Interviewer: Which surface of the target, an mRNA interferase, does this antibody Fv cover?

Designer: A patch of strands bearing hydrophobic side chains, bordered by loops rich in charged residues. Every structure and binding effect here is computed, and none has been tested experimentally.

Interviewer: The target sequence is: MQIRRGDIYYADLSPVVGSEQGGVRPVLVIQNDVGNRHSPTVICAAITSRMNKAKLPTHVEIDAKRYRIVKDSVVLLEQIRTIDKQRLKDYVCRVDKELMRKVDEALCVSLMLHT

The starting Fv, numbered sequentially along each chain, is: VH: EVQLVESGGGLVQPGGSLRLSCAASGFEFQLKNMNWVRQAPGKGLEWVGEIHIFLPDVTTHYAESVKGRFTISRDDSKNSLYLQMNSLKTEDTAVYYCARDSTRSVSASPSEISGNPWGQGTTVTVSS VL: DIVMTQTPLSLSVTPGQPASISCKSSQSDDLDNGDTFLNWVLQKPGQSPQRLIYEVSNRSSGVPDRFSGSGSGTDFTLKISRVEAEDVGVYYCMQSFLGLTFGQGTKLEIK

Can a variant with heavy-chain F54I and P56N out-bind it?

Designer: No, it is predicted to fall far short. Heavy-chain Phe54 nestles among target Ile8, Pro26, Ile47, Ile69, Val70 and Val92, while heavy-chain Pro56 only grazes target Ser49. Isoleucine may underfill that hydrophobic pocket, but the variant cannot be placed reliably, and either substitution could be responsible.

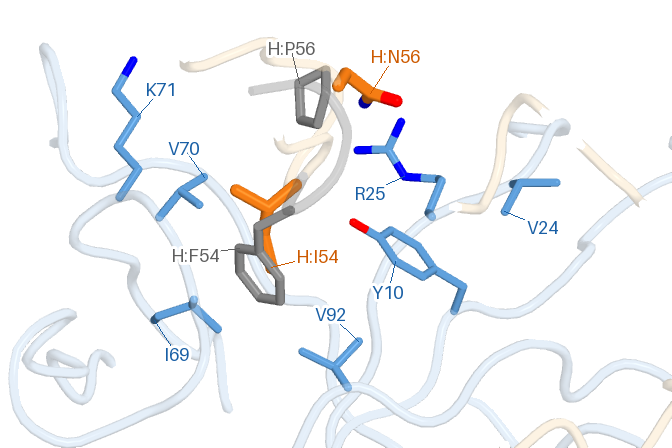
Heavy-chain F54I and P56N, old side chains gray and new ones orange, with target residues including Tyr10, Ile69 and Val70 in blue. Only one of the repeated predictions is pictured each time, with dashes for its possible hydrogen bonds; the text follows the consensus of the predictions, so the two can differ.

Interviewer: What do heavy-chain H52F and F54R do to binding?

Designer: They weaken predicted binding greatly. Heavy-chain His52 originally lies against target Arg68, Ile69 and Val70 and hydrogen-bonds to the Arg68 backbone. The new contacts are uncertain, though putting a charge into the hydrophobic pocket is a plausible cost.

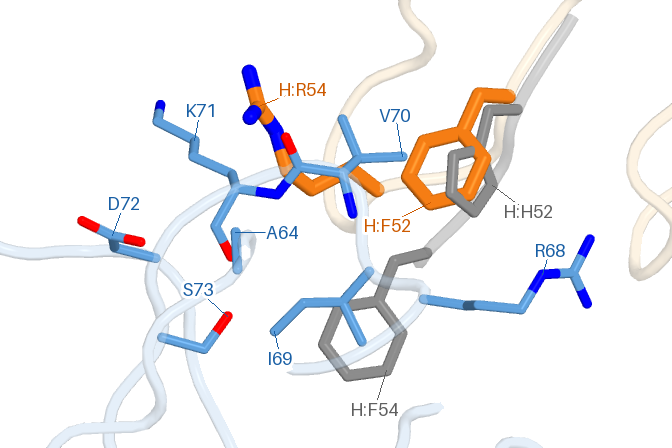
Heavy-chain H52F and F54R, overlaid on the earlier pose, near target Arg68, Ile69 and Val70.

Interviewer: How do heavy-chain L55Y and T103V affect affinity?

Designer: They leave predicted affinity about the same. Like the leucine, heavy-chain Tyr55 rests on target Tyr10 and bonds to it through its backbone, and it also reaches target Val24. Heavy-chain Val103 gives up faint contact with target Asp90 and Tyr91, and its neighbours lose hydrogen bonds to both. Gains and losses may cancel, and the start remains the current lead.

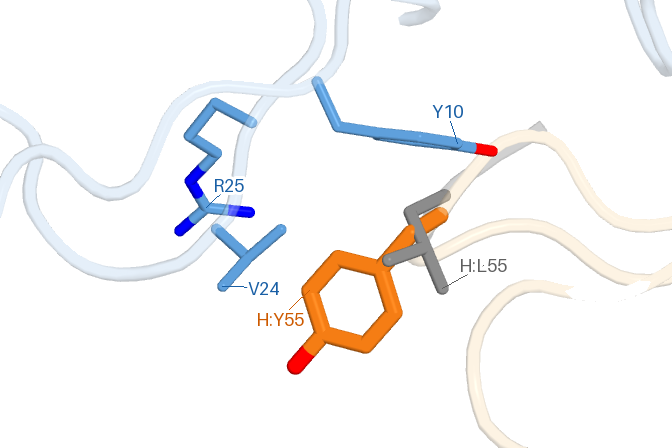
Heavy-chain L55Y beside target Tyr10, Val24 and Arg25.

Interviewer: Do heavy-chain Q30R and light-chain L98R weaken or strengthen binding?

Designer: They strengthen it in the prediction, making this the current lead. Neither original residue has a lasting contact. Now heavy-chain Arg30 meets target Val24, while light-chain Arg98 hydrogen-bonds to the backbone of target Ala64 and Lys65. Arginine's reach probably helps at these edges, although the two contributions are not separated here.

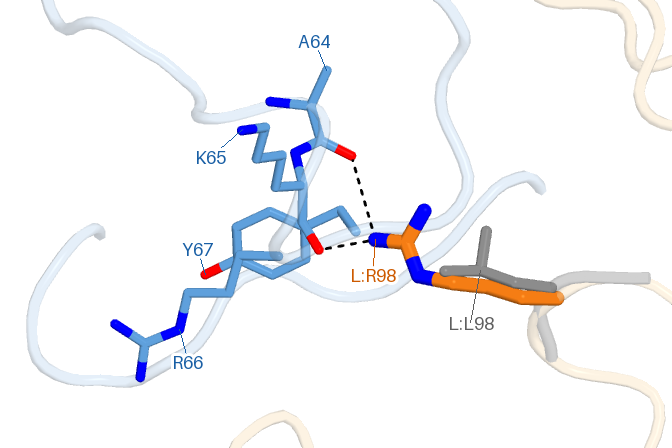
Light-chain L98R beside target Ala64, Lys65, Arg66 and Tyr67.

Interviewer: Can heavy-chain R104F with light-chain F97I beat the current lead?

Designer: No, its modelled binding is weaker. Heavy-chain Phe104 keeps the arginine's contacts with target Met1 and Tyr91 and removes a positive charge near target Arg94. However, light-chain Phe97 lies against target Tyr67 and Arg68, its backbone hydrogen-bonded to the latter, whereas isoleucine only brushes Arg68. That loss may explain the decline.

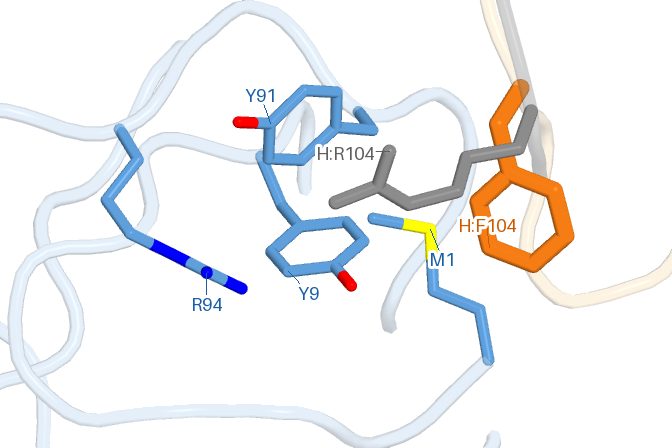
Heavy-chain R104F among target Met1, Tyr9, Tyr91 and Arg94.

Interviewer: What happens to binding with heavy-chain P56Y and T59Q?

Designer: It is predicted to weaken. Heavy-chain Tyr56 bonds to the backbone of target Val24, where proline has no steady contact, but heavy-chain Gln59 loses most of threonine's packing against target Val70. Heavy-chain His52 also releases target Arg68, and heavy-chain Arg30 leaves Val24. The loop seems to rearrange at a net cost.

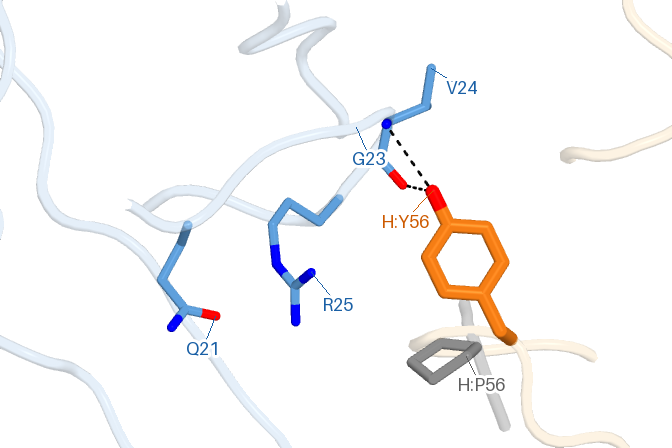
Heavy-chain P56Y near target Gln21, Gly23, Val24 and Arg25.

Interviewer: What do heavy-chain D57Q and light-chain F97M do to affinity?

Designer: They reduce computed affinity. Heavy-chain Gln57 preserves the aspartate's hydrogen bond to target Ser49 but, being neutral, loses the salt bridge to target Lys71. Light-chain Met97 still touches target Arg68, without the backbone hydrogen bond or the contact with target Tyr67. Either change could matter.

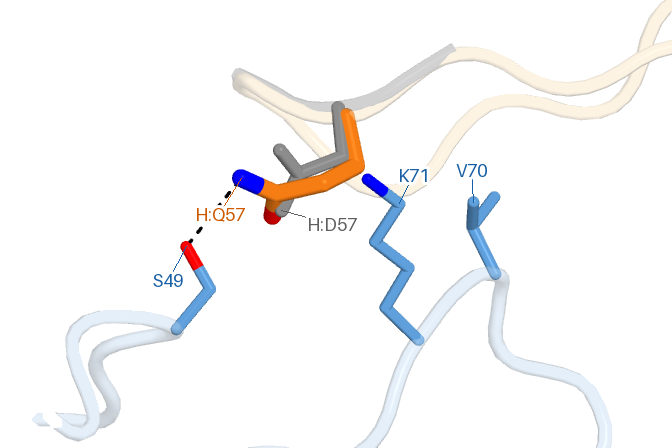
Heavy-chain D57Q beside target Ser49, Val70 and Lys71.

Interviewer: Is binding weaker or stronger with heavy-chain F54E and light-chain T36R?

Designer: Weaker, the prediction says. Heavy-chain Glu54 abandons most of the pocket, instead bonding to the backbone of target Val70 and touching target Lys71, as one might expect of a carboxylate that is costly to bury. Light-chain position 36 makes no steady contact before or after, so position 54 is the likelier cause.

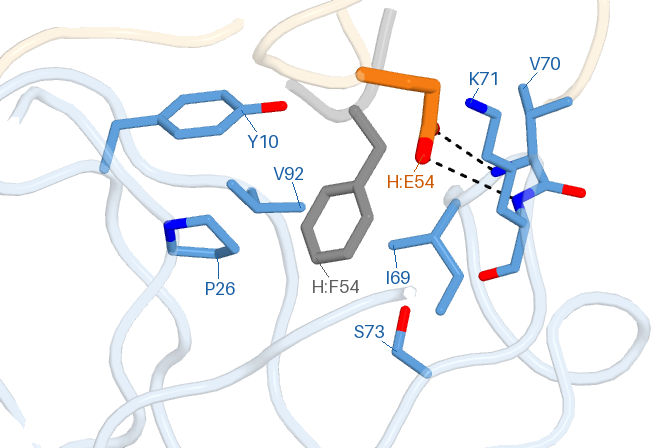
Heavy-chain F54E with target Pro26, Ile69, Val70, Lys71 and Val92.

Interviewer: Can the heavy-chain N33D and D57I variant out-bind the current lead?

Designer: No, predicted binding is far weaker. Heavy-chain Asn33 only skims target Arg68, while heavy-chain Asp57 has polar bonds to target Ser49 and Lys71 that an isoleucine side chain cannot make. Their loss is a reasonable suspect, but there is no trustworthy bound structure to support it.

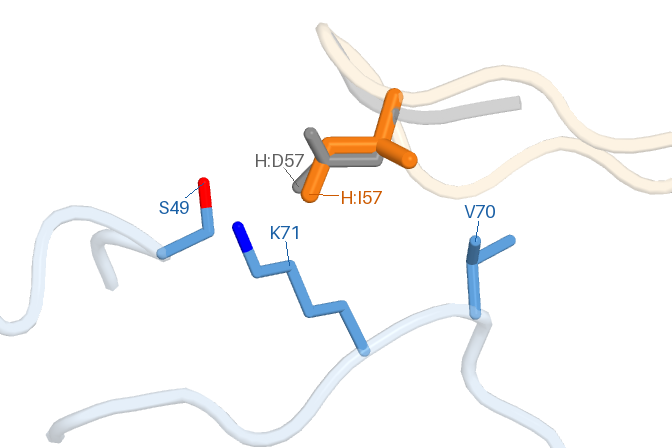
Heavy-chain D57I near target Ser49, Val70 and Lys71.

Interviewer: What do heavy-chain R104D and light-chain F97Q do to binding?

Designer: Nothing notable; modelled binding holds steady, and the current lead stays. Heavy-chain Asp104 loses the contacts with target Met1 and Tyr91, but heavy-chain Val106 and Ser107 gain hydrogen bonds to target Gln2, perhaps compensating. Light-chain Gln97 retains both packing and the backbone bond to target Arg68. That bond, missing with isoleucine and methionine, may matter more than an aromatic ring.

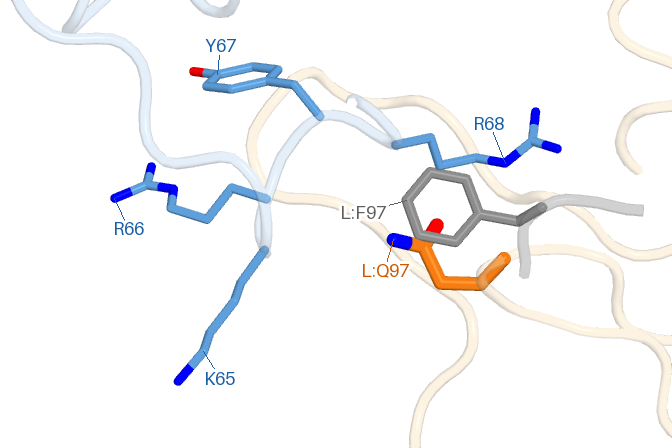
Light-chain F97Q beside target Lys65, Arg66, Tyr67 and Arg68.

Interviewer: How does affinity respond to heavy-chain V106P and light-chain F37Y?

Designer: It is predicted to rise, and this variant becomes the current lead. Heavy-chain Pro106 keeps valine's contacts with target Ile3 and Tyr9 but loses others, including a backbone bond to target Lys89. Light-chain Tyr37 sits against target Arg68 just as phenylalanine does. Proline might stiffen the loop usefully, but the contacts do not explain the gain.

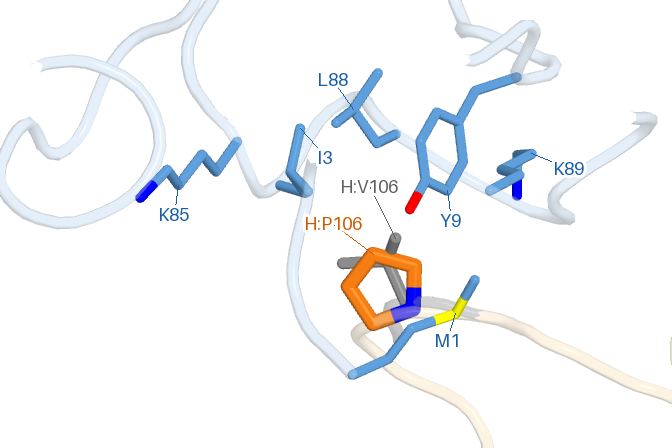
Heavy-chain V106P among target Ile3, Tyr9, Leu88 and Lys89.

Interviewer: Do heavy-chain S105V and light-chain R98G weaken or strengthen binding?

Designer: They weaken computed binding. Heavy-chain Val105 trades serine's hydrogen bond to the target Lys89 backbone for packing against Lys89 and Asp90. Light-chain Gly98 forfeits arginine's bonds to the target backbone, at Ala64 and Tyr67 in the current lead, and neighbouring light-chain Phe97 loses its bond to target Arg68. The added packing apparently cannot repay those losses.

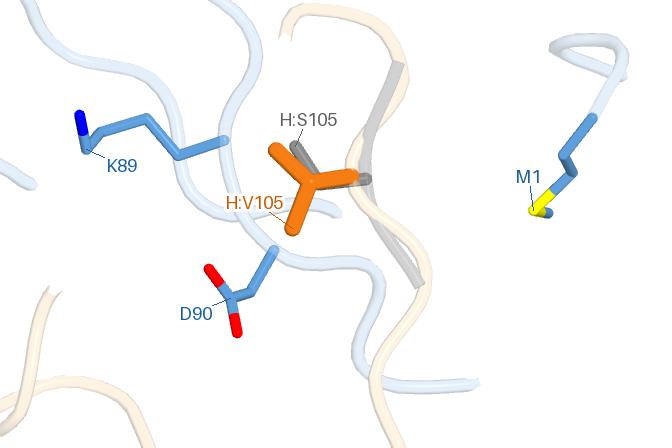
Heavy-chain S105V beside target Met1, Lys89 and Asp90.

Interviewer: Can heavy-chain H52F with I53T bind better than the current lead?

Designer: No, it is a predicted tie. Heavy-chain Phe52 keeps histidine's contacts with target Arg68 and Val70 and adds Ile69, while heavy-chain Thr53 loses a backbone bond to target Tyr10. Since H52F is tolerated here, F54R looks the likelier problem in their earlier pairing.

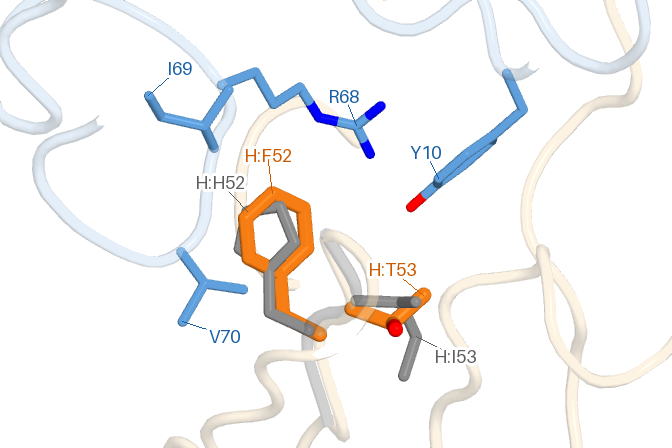
Heavy-chain H52F and I53T with target Tyr10, Arg68, Ile69 and Val70.

Interviewer: What is the effect on binding of heavy-chain R30S and I53V?

Designer: Little change is predicted, so neither is kept. Heavy-chain Val53 preserves the backbone bond to target Tyr10, and heavy-chain Ser30 no longer reaches target Val24. That contact seems dispensable, suggesting that light-chain L98R contributes more than heavy-chain Q30R to their joint gain.

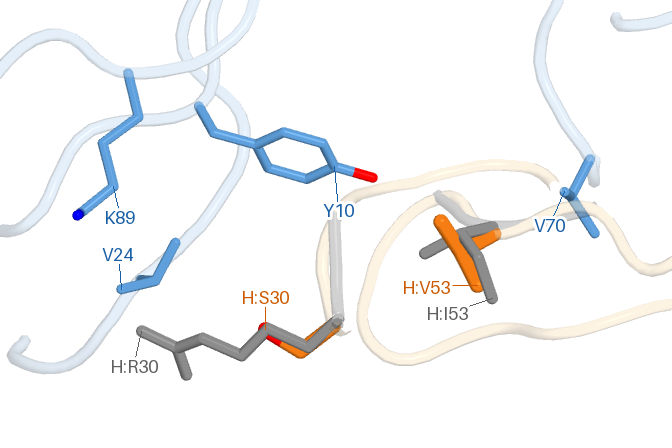
Heavy-chain R30S and I53V with target Tyr10, Val24, Val70 and Lys89.

Interviewer: What do light-chain D32G and N33L do to affinity?

Designer: They raise predicted affinity, and both carry forward. Light-chain Gly32 gives up a salt bridge to target Arg66 but also removes a negative charge near target Asp96. Light-chain Leu33 exchanges asparagine's contacts with target Arg94 for packing against target Arg66, Tyr67 and Asp96, plus a backbone bond to Arg66. Less repulsion and a closer fit may both contribute.

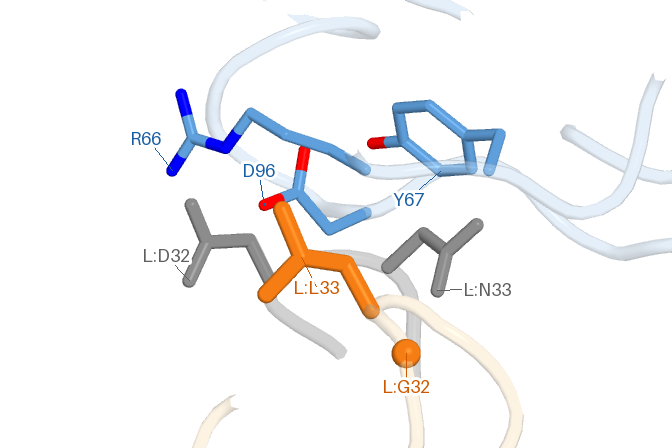
Light-chain D32G and N33L, with the old binder overlaid on the new pose, beside target Arg66, Tyr67 and Asp96.

Interviewer: Which design comes out best overall?

Designer: That variant, which is predicted to bind far better than the start and has a confidently modelled interface. It carries heavy-chain Q30R and V106P with light-chain D32G, N33L, F37Y and L98R.

Its sequence is: VH: EVQLVESGGGLVQPGGSLRLSCAASGFEFRLKNMNWVRQAPGKGLEWVGEIHIFLPDVTTHYAESVKGRFTISRDDSKNSLYLQMNSLKTEDTAVYYCARDSTRSPSASPSEISGNPWGQGTTVTVSS VL: DIVMTQTPLSLSVTPGQPASISCKSSQSDDLGLGDTYLNWVLQKPGQSPQRLIYEVSNRSSGVPDRFSGSGSGTDFTLKISRVEAEDVGVYYCMQSFRGLTFGQGTKLEIK

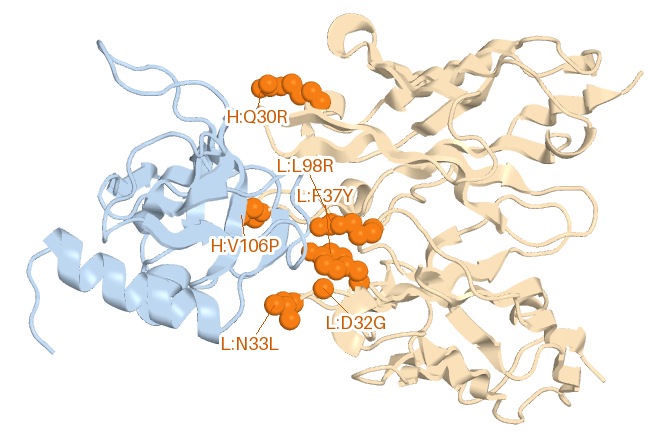
The whole final complex, target pale blue and binder pale orange, with side chains that differ from the start as orange spheres.

Interviewer: What does this target want from a binder?

Designer: On the heavy chain, the predictions favor a large hydrophobic ring, Phe54, in the pocket and a carboxylate, Asp57, facing target Ser49 and Lys71. Heavy-chain Glu28, Lys32 and Asp101 supply opposite charges for target Lys89, Asp90 and Arg68, though no variant tests them.

On the light chain, they favor a residue at 97 that preserves the backbone bond to target Arg68, a long hydrogen-bond donor such as Arg98, and flexible Gly32 paired with hydrophobic Leu33. Light-chain Tyr37 and heavy-chain Pro106 are likewise favored as a pair. Heavy-chain positions 30, 52, 53, 55 and 104 appear more forgiving.

Allowing for the paired substitutions, the predictions argue against shrinking or charging heavy-chain Phe54, neutralizing heavy-chain Asp57, enlarging heavy-chain Pro56 and Thr59 together, or giving up the light chain's hydrogen bonds to the target loop around Arg68.